Researcher: The target is a Roadblock/LAMTOR2 domain-containing protein, with this sequence: MTPSTAPIYQTRTCTPESLRTLASFLELALDEGKSVVVMRIGKQVRSVYVGNPSGALEDLTDSGVVDAFQADEMLVLTRLGLNRITADGQHYRFIRSVRYIADRQVVVFTPI

The starting minibinder is: MTLEEAFQRAKALVEEFNRKNKRRYLRIRKEEEVTPGGTEREFFIAIVMEPWPLITVYVSEQTSDEEIERFLSELKRLLSLLAAN

Co-folded model of the target and the binder:
């Protein structure tokens, strides 16, 4: 039986915390003409860097951490390639890609 | 609850998702990892979304029952979001 309850659409604050967090990092990267690099270093969190993903790891700026569930939600709510999101009334365009840095798979969000 | 029970519950959620959603296929594995420099075994549950990058959620021997229940609740929510998109 399909539930008859329609999904509740919140028209005021529809932005998930994960996308709000991503937007904050995109703002940092945009201000420097760089990318957001999300890297799995630990088990419970993901390290977030801002910098040129083609550079050395040491050239990336440590910009914080994100809870692993929040990072997974970022991946669920975005797609590989071109993305357009709205967070708190602000529009963000970016490319999501996957790269390897120091033999680690990382997710890269590049504002455009 | 044990890590095996957590894995079986997560597996049930993923298999139900796969049965209902033909656009995306998720694989789930229980992976064992030895801590650096230690002899303790750690387990995590890897959920692979093809052709997309991996979604990996860690559940270890140190994870409390409350954290495991939160993991399962968050997984169910993430699967619902993925199914809606």
């Amino acid at each position: 039986m399909t539930p008859s309850t329609a999904p509740i659409y919140q028209t005021r604050t529809c932005t998930p915390e994960s996308l709000r967090t991503l937007a904050s990092f995109l703002e940092l990267a945009l201000d420097e003409g760089k990318s957001v690099v999300v890297m799995r270093i630990g088990k419970q969190v993901r390290s977030v860097y801002v910098g040129n993903p083609s550079g050395a790891l040491e050239d990336l700026t440590d910009s914080g951490v994100v809870d692993a569930f929040q990072a997974d939600e970022m991946l669920v709510l975005t797609r590989l390639g071109l993305n357009r999101i709205t967070a708190d009334g602000q529009h963000y365009r970016f490319i999501r890609s996957v790269r390897y840095i120091a033999d680690r798979q990382v997710v890269v969000f590049t504002p455009i | 609850m044990t890590l095996e029970e957590a894995f079986q519950r997560a597996k049930a959620l993923v298999e139900e998702f796969n049965r209902k959603n033909k656009r995306r296929y998720l694989r789930i594995r229980k992976e064992e990892e030895v801590t650096p420099g230690g002899t303790e075994r750690e387990f995590f549950i890897a959920i692979v979304m093809e052709p997309w990058p991996l979604i990996t959620v860690y559940v270890s021997e140190q994870t409390s029952d409350e954290e495991i229940e939160r993991f399962l609740s968050e997984l169910k929510r993430l699967l619902s979001l993925l199914a809606a998109n």

Modeller: All structures and substitution effects here are inferred from computed predictions rather than measured.

Researcher: What happens when the binder takes T56K, Y58E and E74V together?

Modeller: The modelled interface deteriorates. Two substitutions add charges to strand 3, and the other removes one from helix 2. Neither this candidate nor the start docks reliably, so contacts cannot explain the difference.

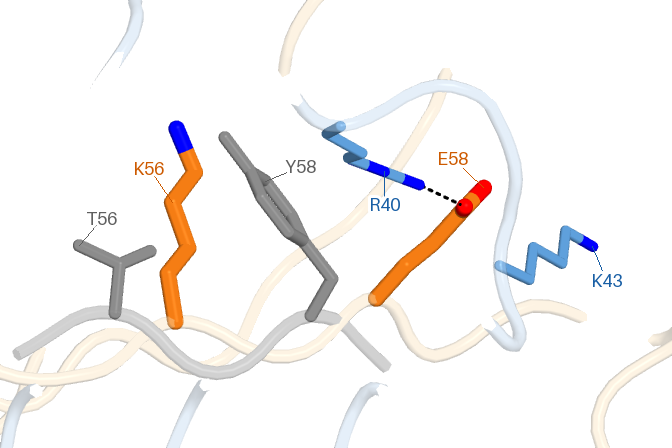
Binder Y58E and T56K near target R40 and K43, with the old binder laid onto the new pose, old side chains gray, new ones orange and target residues blue. In every panel, a dashed line is a polar contact in that particular model; the discussion ignores those that don't recur across predictions.

Researcher: And Y58R, E74Y and N85D?

Modeller: That combination is predicted to be deleterious. Strand 3 loses an aromatic ring, helix 2 gains one, and the last residue becomes acidic. Placement remains uncertain, and no single substitution can be blamed.

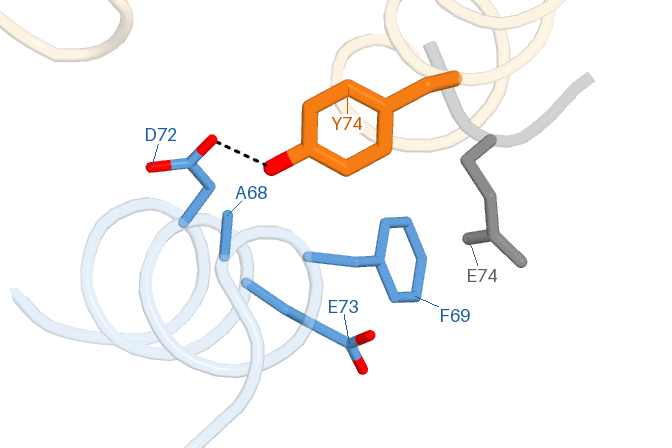
Binder E74Y beside target A68, F69, D72 and E73.

Researcher: What about I55Y alone, in strand 3?

Modeller: It is expected to reduce affinity. Tyrosine's ring may be too bulky here, though there is no dependable pose to check that against.

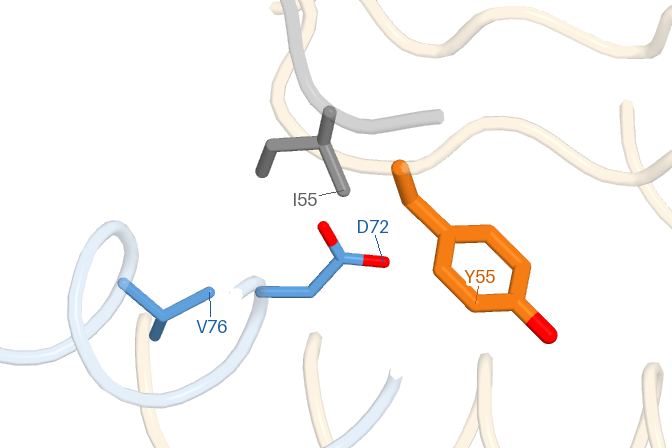
Binder I55Y with target D72 and V76.

Researcher: How does I55L compare with the start?

Modeller: It too is predicted to be deleterious. Leucine keeps isoleucine's size and hydrophobicity but lacks the branch next to the backbone that suits strands. Shape may therefore matter, although the docking is unresolved.

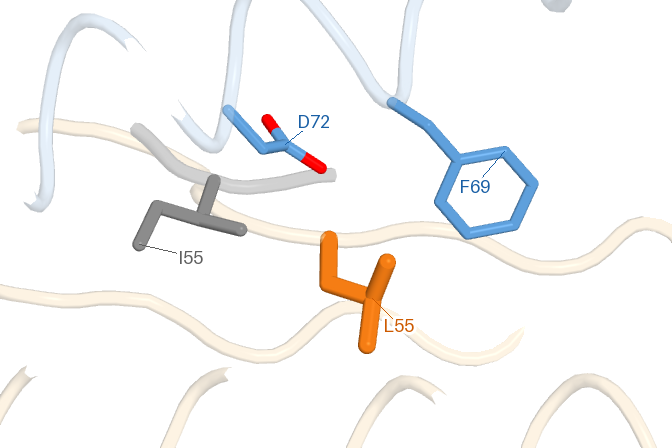
Binder I55L near target F69 and D72, with the old binder laid onto the new pose.

Researcher: Further along that strand, what does V57Q do?

Modeller: The modelled interface worsens. A compact, strand-favoring hydrophobic residue becomes long and polar, but neither version has trustworthy contacts to interpret.

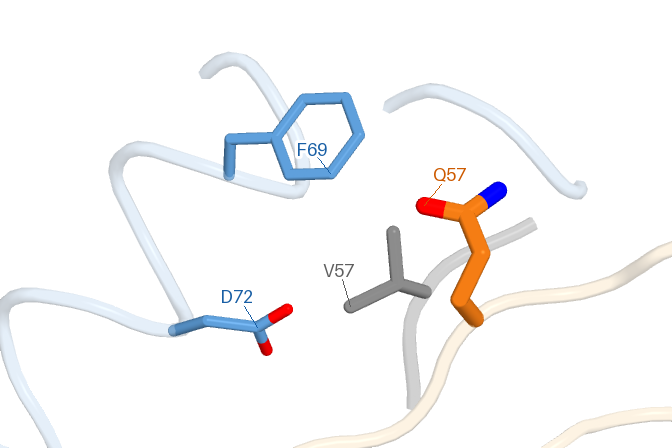
Binder V57Q with target F69 and D72.

Researcher: And E74D, in helix 2?

Modeller: Lower affinity is expected. Aspartate keeps the charge but is shorter and less suited to helices. With the binder's position unsettled, either explanation is tentative.

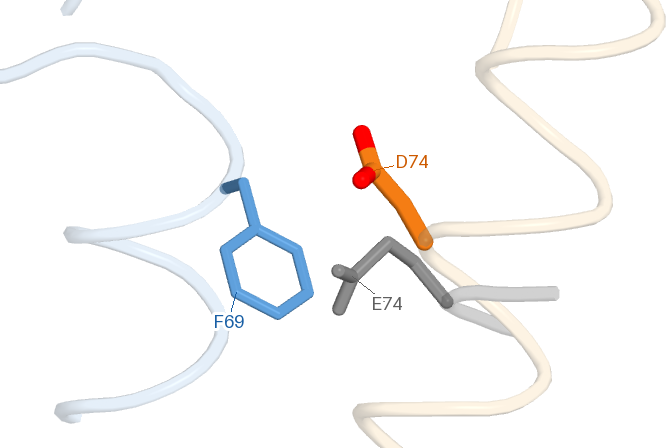
Binder E74D beside target F69.

Researcher: How does a candidate with E33Q, M49Y and L54D fare?

Modeller: It is predicted to be deleterious. Strand 1 loses a charge, strand 2 gains a ring, and strand 3 trades a hydrophobic side chain for an acid. No reliable complex emerges to show which matters.

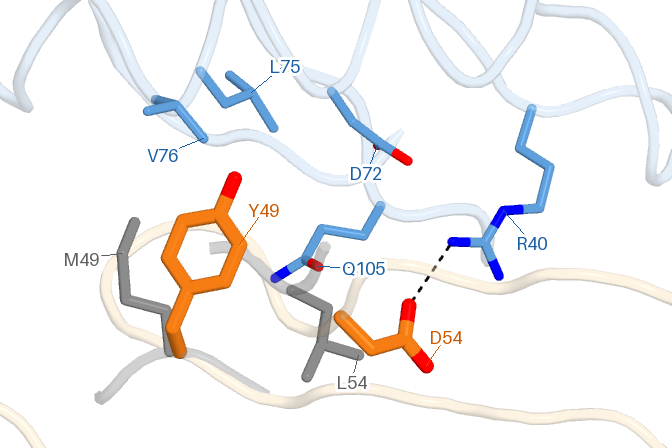
Binder L54D and M49Y with target R40, D72, L75, V76 and Q105.

Researcher: What does R77G bring?

Modeller: A poorer modelled interface. Glycine removes a positive side chain and could loosen helix 2, but that is general chemistry, without a firm pose to support it.

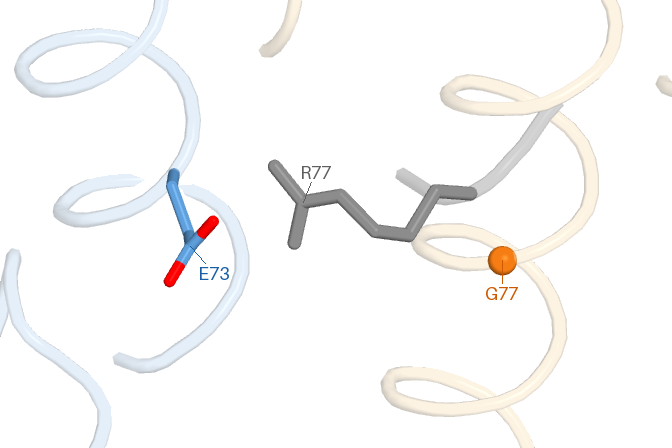
Binder R77G near target E73.

Researcher: Back at binder position 74, what about E74T?

Modeller: It is expected to reduce affinity. Like aspartate, threonine is shorter than glutamate and a poorer helix former, which suggests a shared cause. The docking is still uncertain, and the start remains the incumbent.

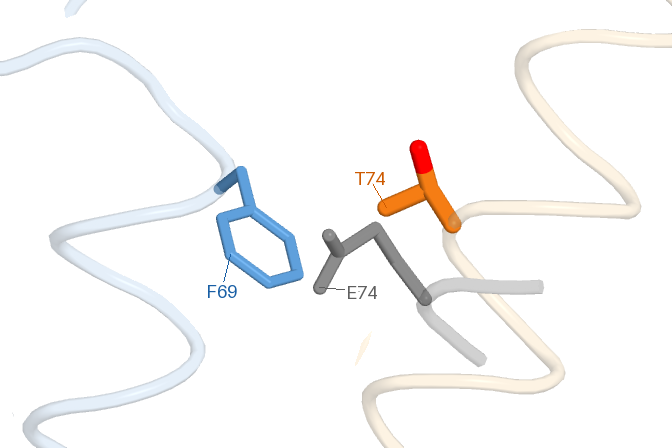
Binder E74T beside target F69.

Researcher: And T56W, in strand 3?

Modeller: It is predicted to be roughly neutral. This candidate can be placed on the target, with a backbone hydrogen bond between binder W56 and target R46. That brings no clear advantage over the poorly placed start, so the tryptophan is not kept.

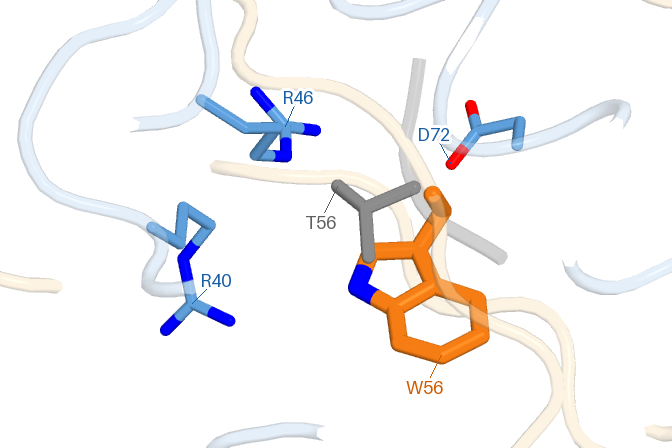
Binder T56W with target R40, R46 and D72.

Researcher: What comes of G37D, W52E and L82Y together?

Modeller: The modelled interface improves, and this candidate becomes the incumbent. Where the start had no settled pose, binder E52 in strand 3 now forms a salt bridge with target R96, and binder Y82 in helix 2 rests against target V76. Binder D37, in a loop, makes no lasting contact. Charge pairing and hydrophobic packing could both help anchor the binder, but their contributions cannot be separated.

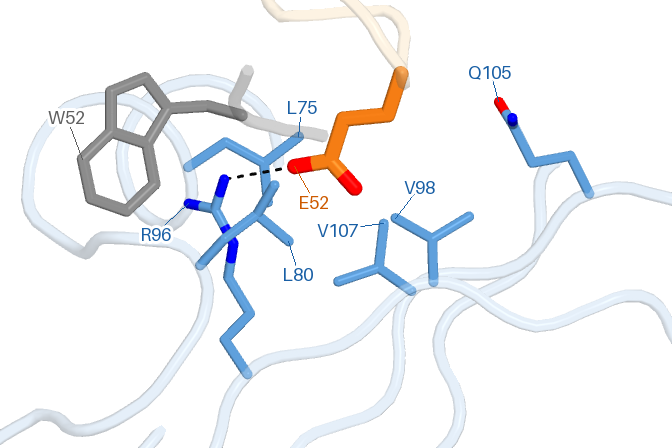
Binder W52E among target L75, L80, R96, V98, Q105 and V107, with the old binder laid onto the new pose.

Researcher: On that incumbent, what does I55N do?

Modeller: It is expected to weaken binding. Binder I55 lies against target D72, whereas with asparagine the binder no longer docks convincingly. Tyrosine and leucine also fare worse here, so isoleucine's particular shape or strand preference probably matters beyond hydrophobicity.

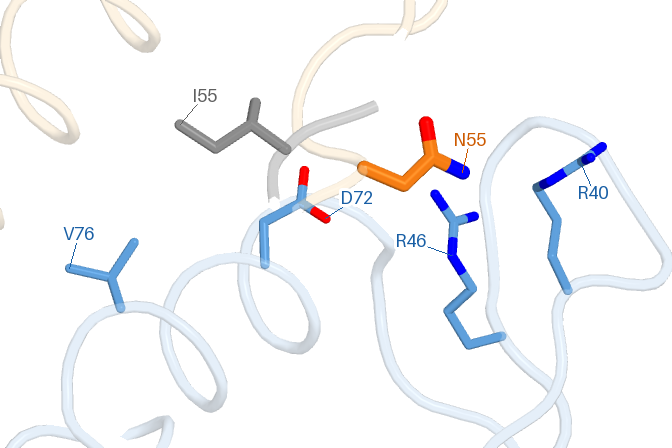
Binder I55N near target R40, R46, D72 and V76, with the variant laid onto the earlier design's pose.

Researcher: What about E40Q, L54H and N85I?

Modeller: The modelled interface deteriorates sharply. In the incumbent, loop residue E40 only grazes target K43, L54 in strand 3 nestles against target L75 and V76, and the terminal N85 has a backbone hydrogen bond with target R79. The candidate has no dependable placement. Putting polar histidine on that hydrophobic patch is a plausible cause, but the other substitutions may contribute.

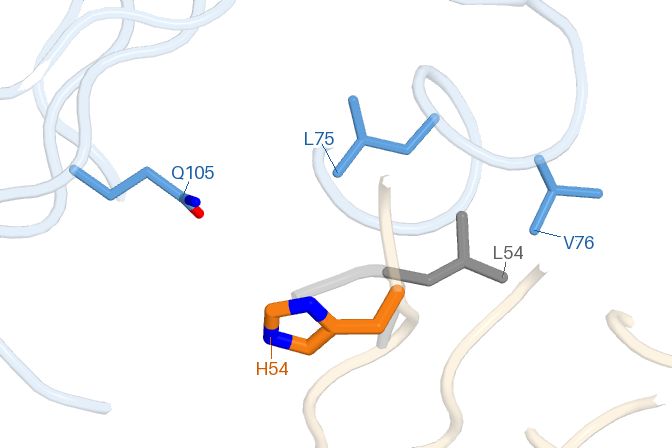
Binder L54H with target L75, V76 and Q105.

Researcher: And P53I, in strand 3?

Modeller: It is expected to enhance affinity greatly, and it is carried forward. Proline only brushes target L75 and Q105, while isoleucine presses against target R40 and makes a backbone hydrogen bond with Q105. Replacing proline frees a backbone amide and may let the strand sit more regularly. Binder E52 also gains packing with target L80, and binder N85 meets target L77 and hydrogen bonds to the backbone of target V76, although binder L54 loses its contact with V76.

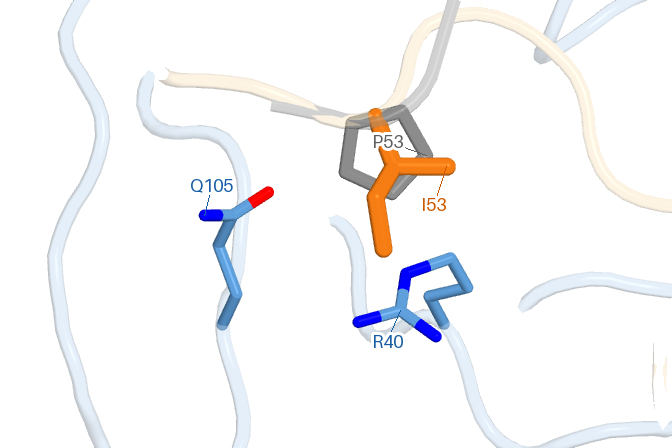
Binder P53I beside target R40 and Q105.

Researcher: What is the effect of E74Q?

Modeller: The modelled interface is essentially unchanged, so the incumbent stays. Glutamate and glutamine both lie against target F69, suggesting that length matters more than charge here. Elsewhere, binder I53 gains packing with target Q105, and binder L54 gains a backbone hydrogen bond with target R40 and contact with target V76. Binder T56 loses a hydrogen bond to target R46.

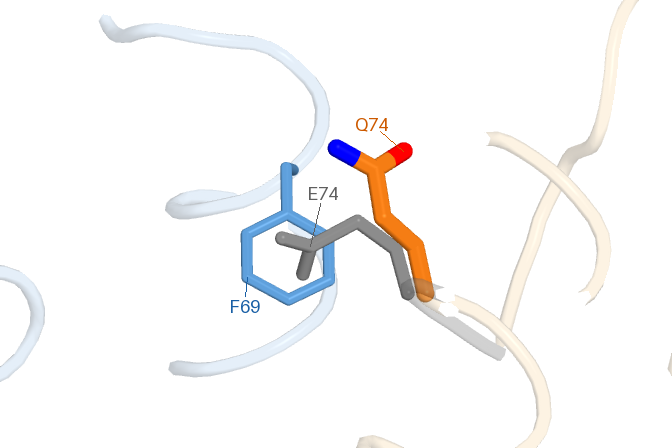
Binder E74Q beside target F69.

Researcher: And F44E, in strand 2?

Modeller: It is predicted to be beneficial and joins the incumbent. Phenylalanine scarcely reaches target R40, and glutamate has no persistent target contact, so direct contacts do not explain the gain. The effect may be indirect: binder L54 gains a backbone hydrogen bond with target R40, binder T56 switches a hydrogen bond from target R46 to R40, and binder I53 packs against target Q105. Binder L81 loses contact with target V76. Some of these shifts also accompany the neutral E74Q, so they are an incomplete explanation.

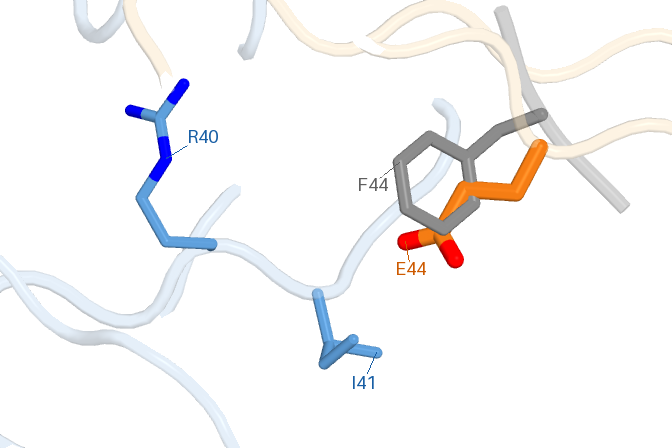
Binder F44E near target R40 and I41.

Researcher: Which design is best overall?

Modeller: The one carrying G37D, F44E, W52E, P53I and L82Y. Its interface is confidently predicted and far better than the start's. Its sequence is: MTLEEAFQRAKALVEEFNRKNKRRYLRIRKEEEVTPDGTEREFEIAIVMEPEILITVYVSEQTSDEEIERFLSELKRLLSLYAAN

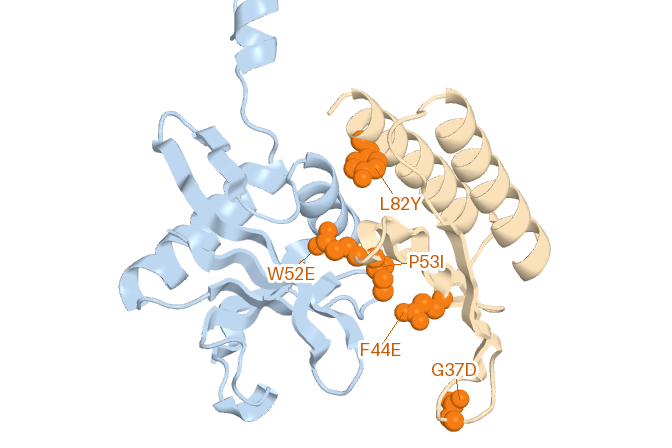
The whole final complex, with the target pale blue, the binder pale orange and side chains that differ from the start as orange spheres.

Researcher: What does this target want from a binder?

Modeller: The predictions favor an interface carried by strand 3 and helix 2. Binder P51, I53, L54 and T56 make backbone hydrogen bonds along a site formed by target Q105, R40, R46 and D72. That stretch appears to need strand-compatible side chains: isoleucine at 53, a hydrophobic residue at 54 against target L75, and isoleucine at 55 against target D72 and V76. Binder Y58 adds a ring over target G42 and K43.

On helix 2, the favored design sets F71 and a long side chain at 74, glutamate or glutamine, against target F69. Binder L78, L81 and Y82 supply hydrophobic surface across target E73 and V76. Complementary charges pair binder E52 with target R96, binder E42 with target K43, and binder R77 with target E73, though several of these positions are never varied alone.

The predictions argue against proline at binder position 53, tyrosine, leucine or asparagine at 55, and phenylalanine rather than glutamate at 44. They also disfavor glutamine at 57, short side chains at 74 and glycine at 77, on evidence from uncertain poses. Polar residues at 54 look unfavorable too, though they appear only alongside other substitutions.